The target is a type II toxin-antitoxin system HigB family toxin from Verrucomicrobiota.

Target sequence: MVLIVRLIKRSTLREYATRFPKAVRPLDDWARLAVSGAWQNFVETRRMFPHADQIKVKSGRTVTIFNVCGNDFRLITAIHYDKQKIFVLNFLTHAEYSRNTWKNRR

Starting nanobody binder, numbered sequentially along the chain: QVQLVESGGGLVQAGGSLRLSCAASGSDISDYSMGWYRQAPGKQRDFLAVILSSGATNYADSVKGRFTISRDNAKNTAYLQMNSLKVEDTAVYYCAAFSLFSDEPDYWGQGTQVTVSS

Backbone model:
């Protein structure tokens, strides 16, 4: 088996897709690329996802944000490059993301 | 429920090229991500390439720049174009298909042998 990146809380992606059916294929595509990516740092992550952002949240942790369905949604993750793990933290509409309240919970 | 049949394998000189085909039946592959894997004797099955339903692709580092995955949804077929072949590319090559949100392929072909001679 060839998965070199562990996607933690993968079942949560299915829950997001249930709430937002238009995101089913984009989330599946994202997950497929993420586990096959073997990213060693954010530069490599951005090579695959040019619009990905890193931001620091109140706890001091860095999260990585991906666009899904163009500008419609944001997938909030934490990537541990040294351990090759990606944690799925939240999935927000553009409006929810723009309000910035999600940062207070990290 | 999806049957996958690889073809196009064979014997080729190092530096040569081959194109593998993966014909699917039983379901329309337009809804699946498709992958190519290989297994050399005594080794684990290795990921080579994936093509998503959207057409986006990714490759293992060992084949990047030499191999190209593609799909023709009208023919229900996926392809692997292999250029600049090396002796270490000798393996059984497998086509695979992924169900939505699965970690690993759910469907596999029987495999086709590729032998690269020096």
């Amino acid at each position: 088996m060839v998965l070199i990146v562990r996607l933690i809380k993968r079942s949560t992606l299915r829950e997001y897709a249930t709430r937002f059916p238009k995101a089913v294929r984009p989330l599946d595509d994202w997950a497929r690329l993420a586990v096959s990516g073997a990213w060693q740092n954010f530069v490599e992550t951005r090579r695959m996802f040019p619009h990905a952002d890193q931001i620091k949240v109140k706890s001091g942790r860095t999260v990585t944000i991906f666009n899904v369905c163009g500008n419609d949604f944001r997938l909030i993750t934490a990537i541990h490059y040294d351990k090759q793990k990606i944690f799925v933290l939240n999935f927000l509409t553009h409006a929810e993301y723009s309000r910035n309240t999600w940062k207070n919970r990290r | 429920q999806v049957q996958l049949v690889e073809s196009g394998g064979g014997l080729v000189q190092a530096g040569g090229s081959l194109r593998l085909s993966c014909a699917a039946s039983g379901s329309d592959i337009s809804d699946y991500s498709m992958g190519w894997y290989r297994q050399a004797p005594g080794k684990q099955r290795d990921f080579l390439a994936v093509i998503l339903s959207s057409g986006a692709t990714n490759y293992a580092d060992s084949v990047k720049g030499r191999f190209t995955i593609s799909r023709d949804n009208a023919k229900n077929t996926a392809y692997l174009q292999m250029n600049s072949l090396k002796v270490e590319d000798t393996a059984v090559y497998y086509c695979a298909a992924f169900s939505l949100f699965s970690d690993e392929p759910d469907y596999w072909g029987q495999g086709t042998q590729v032998t690269v001679s020096s």

All structures and binding effects described here are computed predictions; none has been measured.

Does Phe98Tyr leave the binder binding better or worse than the starting design? Better, by prediction. This CDR3 residue rests against the target's Arg32 before and after. Aromatic rings suit arginine's flat, charged end, but the contacts do not show why the added hydroxyl helps. The Tyr98 design becomes the baseline for the next round.

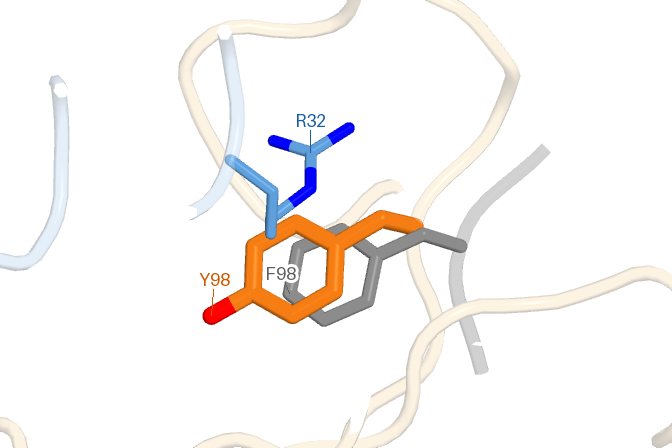
Phe98Tyr beside the target's Arg32, with the old side chain gray, the new one orange and target residues blue. Dashes in these pictures mark polar contacts in a single prediction; some don't hold up in repeat predictions, and the text doesn't count them.

Does Asp103Gln make this a better binder? Yes, it is predicted to. In CDR3, Asp103 forms a salt bridge with the target's Arg10. Glutamine gives up that bridge but stays against Arg10, reaches Val35 and hydrogen-bonds to the target's backbone at Val5 and Leu7. The binder's Ser102 also gains a hydrogen bond to the target's Arg32, while its Ser99 loses one. An uncharged side chain may suit this partly nonpolar patch. Gln103 joins the baseline.

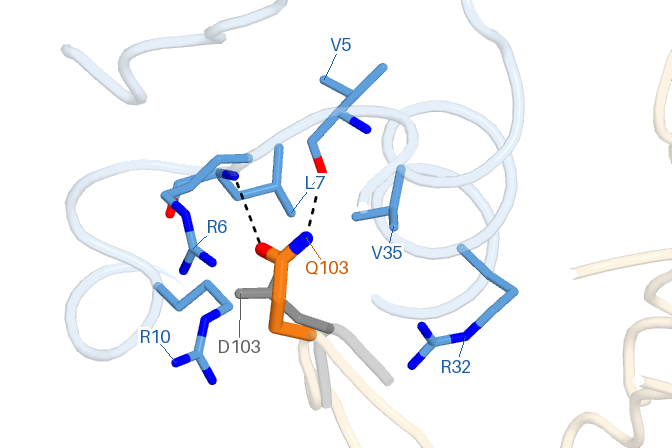
Asp103Gln with the target's Val5, Leu7, Arg10 and Val35.

What does Ser33Glu do to binding? It is predicted to impair it severely. Ser33 in CDR1 lies against the target's Arg32, and with glutamate the complex cannot be modelled reliably. A larger, acidic side chain might crowd the site or repel the target's nearby Asp28 and Asp29. Serine stays.

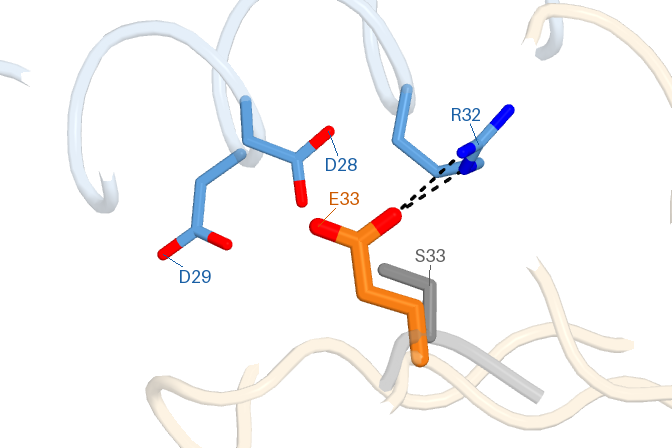
Ser33Glu with the target's Asp28, Asp29 and Arg32.

If Ser99Arg is introduced, is binding predicted to drop? No, it is predicted to stay about level. Either residue at this CDR3 position only grazes the target's Asp28 and Arg32, and arginine forms no salt bridge, so its charge apparently goes unused. The baseline keeps Ser99.

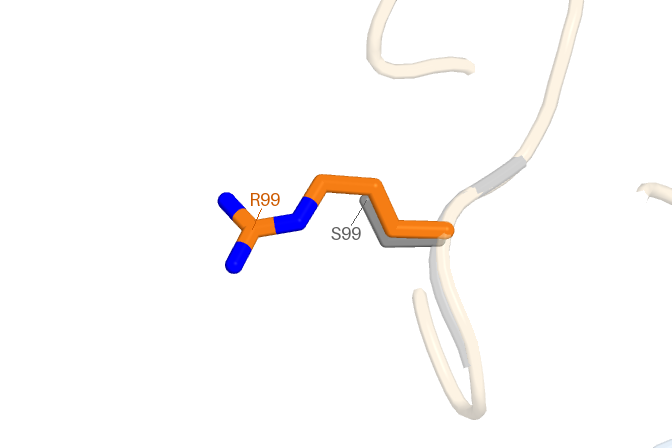
Ser99Arg, with no target residue near enough to draw.

Would swapping in Leu100Val be an upgrade for binding? No, a predicted downgrade. Leu100 in CDR3 lies against the target's Val24 and Asp28. Valine keeps Asp28 and gains a backbone hydrogen bond to Arg14, but no longer reaches Val24, which the binder's Phe101 now touches. Leucine's extra length probably fills this spot better, and it is retained.

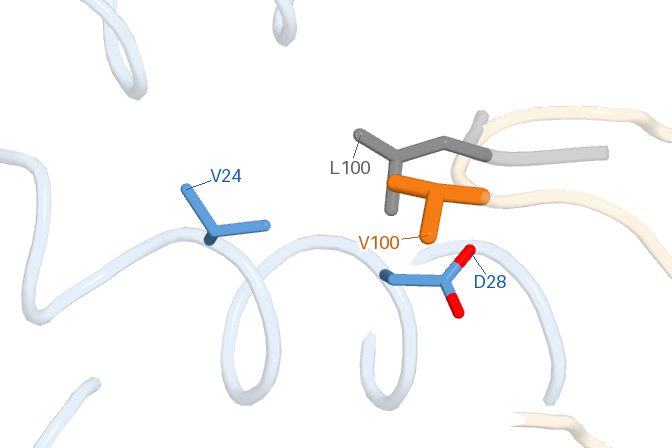
Leu100Val with the target's Val24 and Asp28.

Does Tyr98Met weaken the interaction? Yes, greatly, in the prediction. Methionine still meets the target's Arg32, though the binder's Val50 loses its contact there. A flexible chain seems a poor substitute for a flat ring against this arginine. Tyr98 stays.

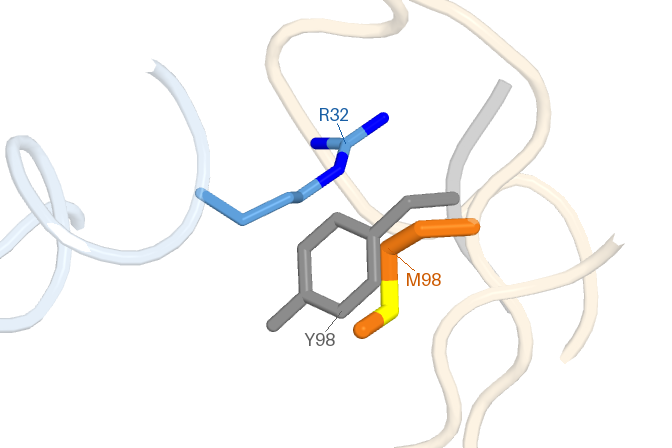
Tyr98Met beside the target's Arg32.

Is binding better or worse with Ser53Tyr than with the baseline? It is predicted to be better. Ser53 in CDR2 hydrogen-bonds to the target's Arg25. Tyrosine instead spreads across Arg25, Asp28 and Asp29, and both its backbone and that of neighboring Ser54 hydrogen-bond to Asp29. This broader coverage appears to outweigh losses elsewhere, including some contact with the target's Ser36. Tyr53 is carried forward.

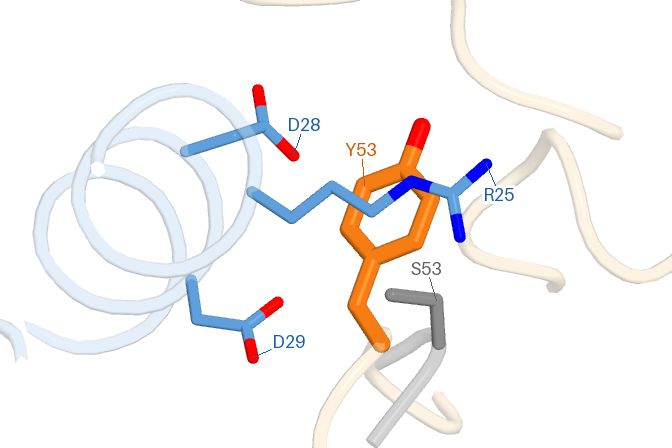
Ser53Tyr with the target's Arg25, Asp28 and Asp29.

Does Ser30Tyr improve the binder? No, it gives a worse one, as modelled. Ser30 in CDR1 only brushes the target's Arg25, whereas tyrosine lies against it and adds a hydrogen bond. These added contacts do not explain the decline, and the substitution is dropped.

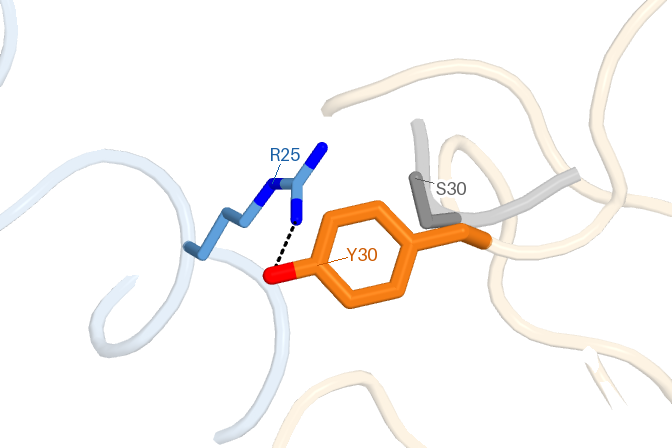
Ser30Tyr beside the target's Arg25.

How does Asp31Thr affect binding? It is expected to impair it. Asp31 in CDR1 forms a salt bridge with the target's Arg25, which neutral threonine scarcely reaches. The binder's Tyr53 also loses its close fit against the target's Asp28 and Asp29. Despite some contacts regained at Ser36, the charge pair seems to matter, perhaps by steadying this region. Asp31 remains.

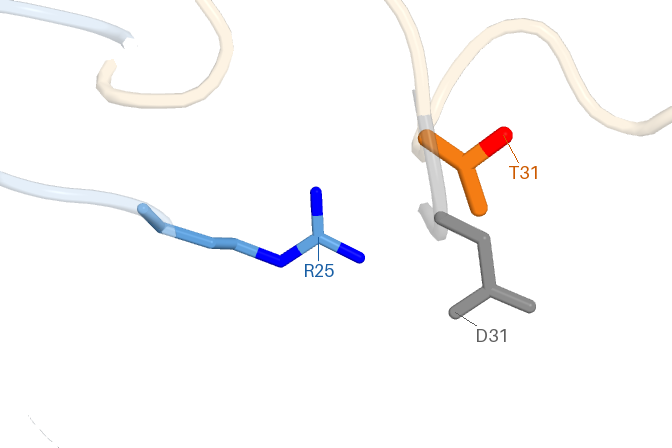
Asp31Thr beside the target's Arg25.

With Phe101Tyr in place, should binding drop? No, the prediction is roughly level. Phe101 in CDR3 nestles among the target's Leu13, Arg14, Ala17, Val24, Leu27 and Asp28. Tyrosine keeps most of these contacts and hydrogen-bonds to the Val24 backbone, while its own backbone trades the target's Arg10 for Arg14. The shared ring probably does most of the work. The baseline keeps phenylalanine.

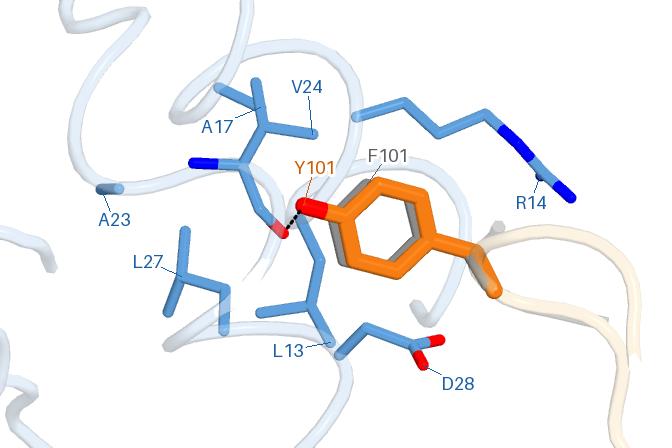
Phe101Tyr with the target's Leu13, Arg14, Ala17, Val24, Leu27 and Asp28.

Would Gln103Leu be an upgrade? No, more of a wash in predicted binding. In the current baseline, Gln103 simply rests against the target's Arg10, without the backbone hydrogen bonds modelled earlier. Leucine touches both Arg10 and Val35. Glutamine's amide thus seems dispensable, but with no clear gain, Gln103 stays.

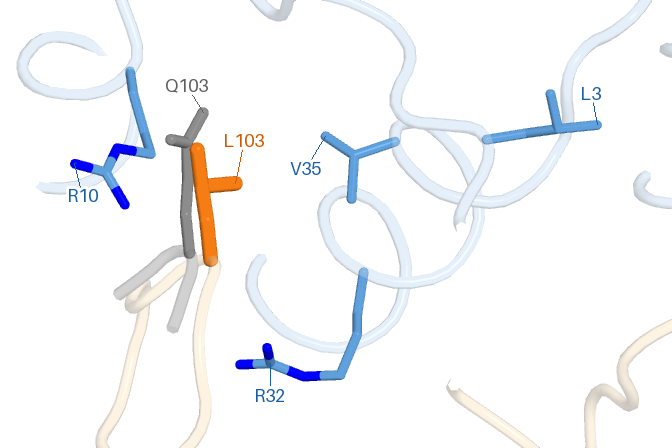
Gln103Leu with the target's Leu3, Arg10 and Val35.

Does Leu52Met loosen the binder's hold on the target? Yes, the modelled interaction weakens. Both side chains at this CDR2 position contact the target's Asp29, Arg32 and Leu33, and the binder's Ser33 even gains a hydrogen bond to Arg32. The contacts leave the loss unexplained, though branched leucine may fit more snugly. Leu52 is kept.

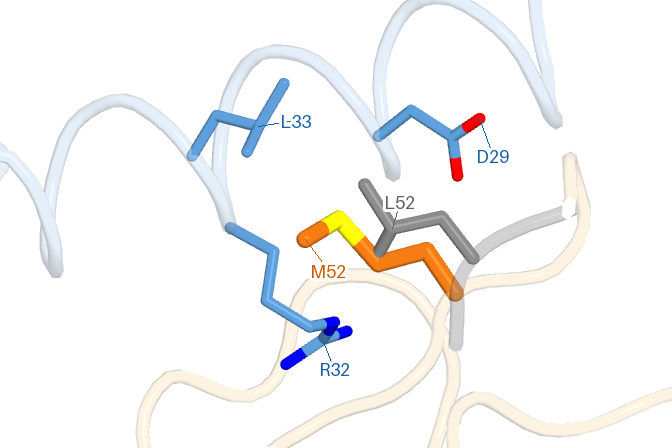
Leu52Met with the target's Asp29, Arg32 and Leu33.

Does Ser102Trp leave binding better or worse? Worse, by prediction. This CDR3 residue hydrogen-bonds to the target's Arg32 through its backbone in both designs. The large indole ring adds no contact and may be awkward to accommodate. Serine stays.

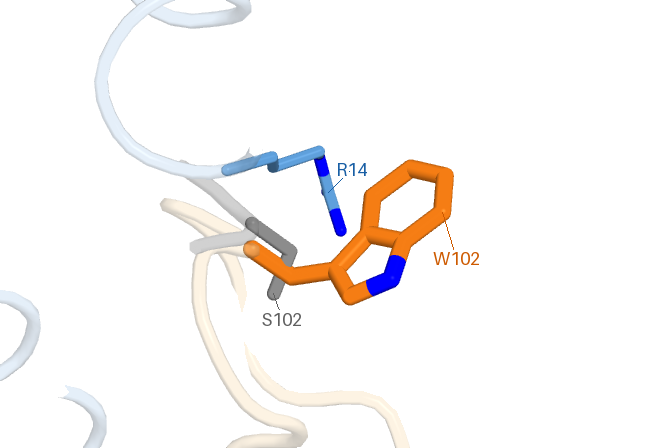
Ser102Trp near the target's Arg14.

Does Ser30Glu make for a better binder? No, it is predicted to be much the same. Like serine, glutamate at this CDR1 position makes only glancing contact with the target's Arg25. An opposite charge nearby does not guarantee a salt bridge. The baseline is unchanged.

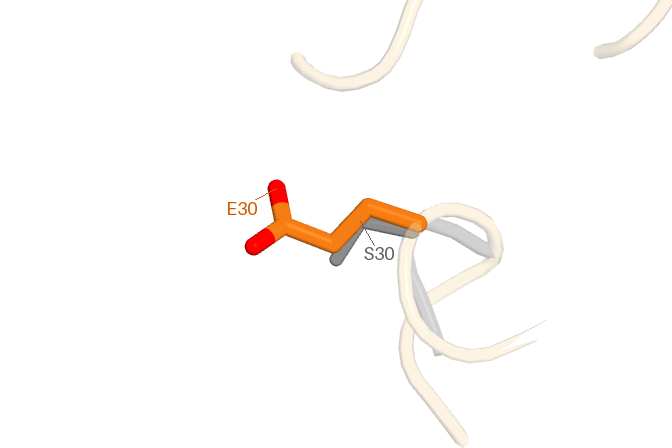
Ser30Glu, with no target residue within drawing range.

What does Tyr53Thr do to binding? It impairs binding in the model. Threonine gives up tyrosine's coverage of the target's Arg25, Asp28 and Asp29, along with the backbone hydrogen bonds from binder positions 53 and 54 to Asp29. Contacts with the target's Ser36 return without making up the difference. Like serine, threonine seems too small for this surface, so Tyr53 remains.

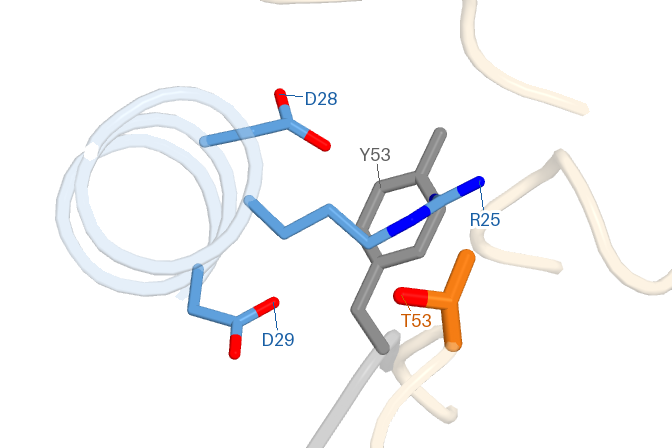
Tyr53Thr with the target's Arg25, Asp28 and Asp29.

Supposing Gln103Met is introduced, does predicted binding fall? No, it stays about level. Methionine keeps the contact with the target's Arg10 and extends to Leu3, Ala31 and Val35. Touching more residues brings no clear benefit, which suggests that several uncharged side chains serve similarly here. Gln103 is retained.

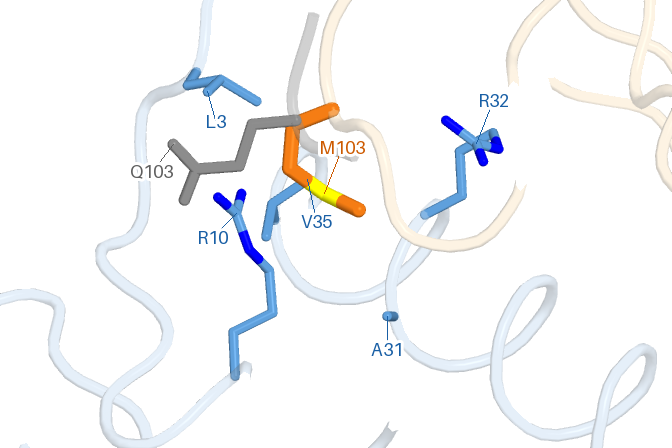
Gln103Met with the target's Leu3, Arg10, Ala31 and Val35.

Would Tyr98Gly be a step up for binding? No, the prediction is a large step down. Without a side chain, position 98 hardly meets the target's Arg32. The binder's Ser33 and Ser102 gain hydrogen bonds to that arginine, but apparently cannot replace the ring. Glycine may also loosen CDR3. Tyr98 stays.

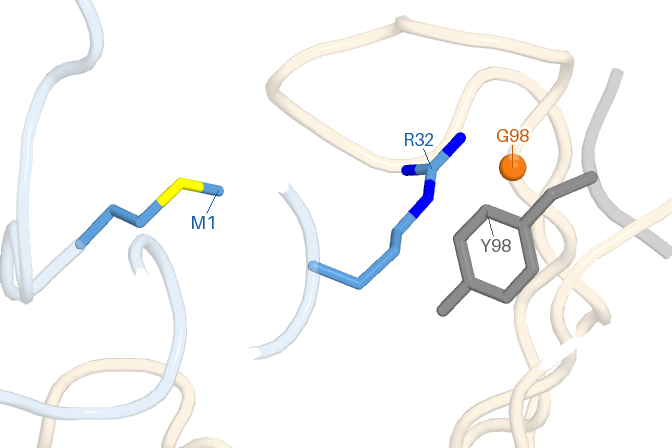
Tyr98Gly with the target's Met1 and Arg32.

Does Tyr98Val weaken the interaction with the target? Yes, it is predicted to weaken it sharply. Tyrosine lies against the target's Arg32, whereas valine yields no trustworthy model of the complex, so its contacts cannot be read. Together with methionine and glycine, it points to a need for an aromatic ring here. The substitution is dropped.

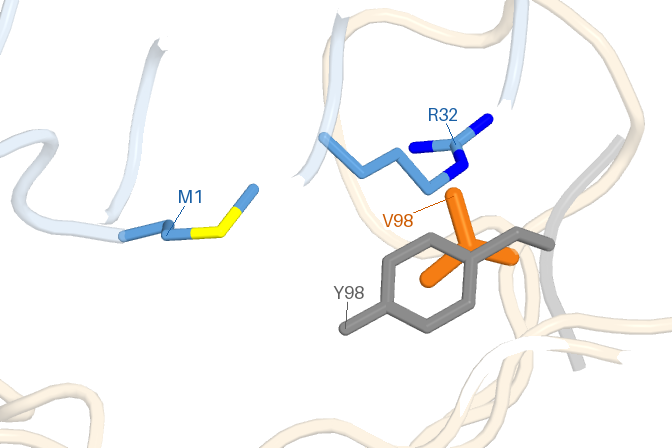
Tyr98Val with the target's Met1 and Arg32.

The best design overall carries Ser53Tyr, Phe98Tyr and Asp103Gln. It is predicted to bind far better than the starting nanobody, and its interface is modelled with moderate confidence.

Final sequence: QVQLVESGGGLVQAGGSLRLSCAASGSDISDYSMGWYRQAPGKQRDFLAVILYSGATNYADSVKGRFTISRDNAKNTAYLQMNSLKVEDTAVYYCAAYSLFSQEPDYWGQGTQVTVSS

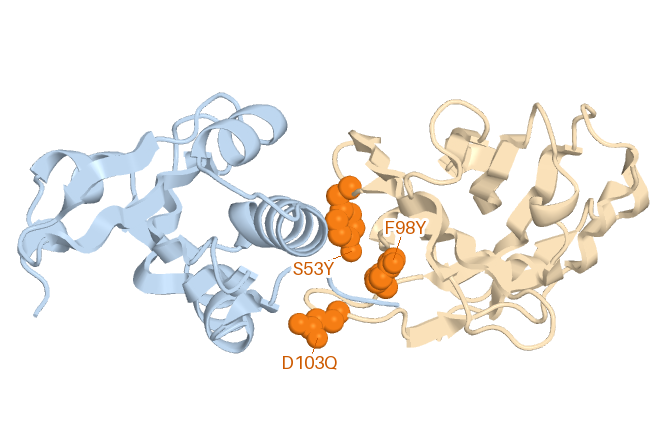
The final complex, with the target pale blue, the binder pale orange and the side chains that differ from the start as orange spheres.

On this helical face of the target, the predictions favor aromatic rings at well-placed binder positions. Position 98 is especially sensitive and prefers tyrosine against the target's Arg32. Tyrosine at 53 covers the target's Arg25, Asp28 and Asp29, while phenylalanine or tyrosine at 101 fills the patch around its Leu13, Ala17 and Leu27.

Around these rings, the predictions favor leucine at binder positions 52 and 100, aspartate at 31 to pair with the target's Arg25, and an uncharged glutamine, leucine or methionine at 103 beside its Arg10. The binder's Ser54 and Asn58 supply modelled hydrogen bonds to the target's Asp29 and Ser36, although neither is varied here.

The predictions argue against nonaromatic residues at binder position 98, glutamate at 33, small residues at 53 and bulky rings at 30 or 102. They also show no benefit from adding a charge that finds no partner, as at 30 and 99.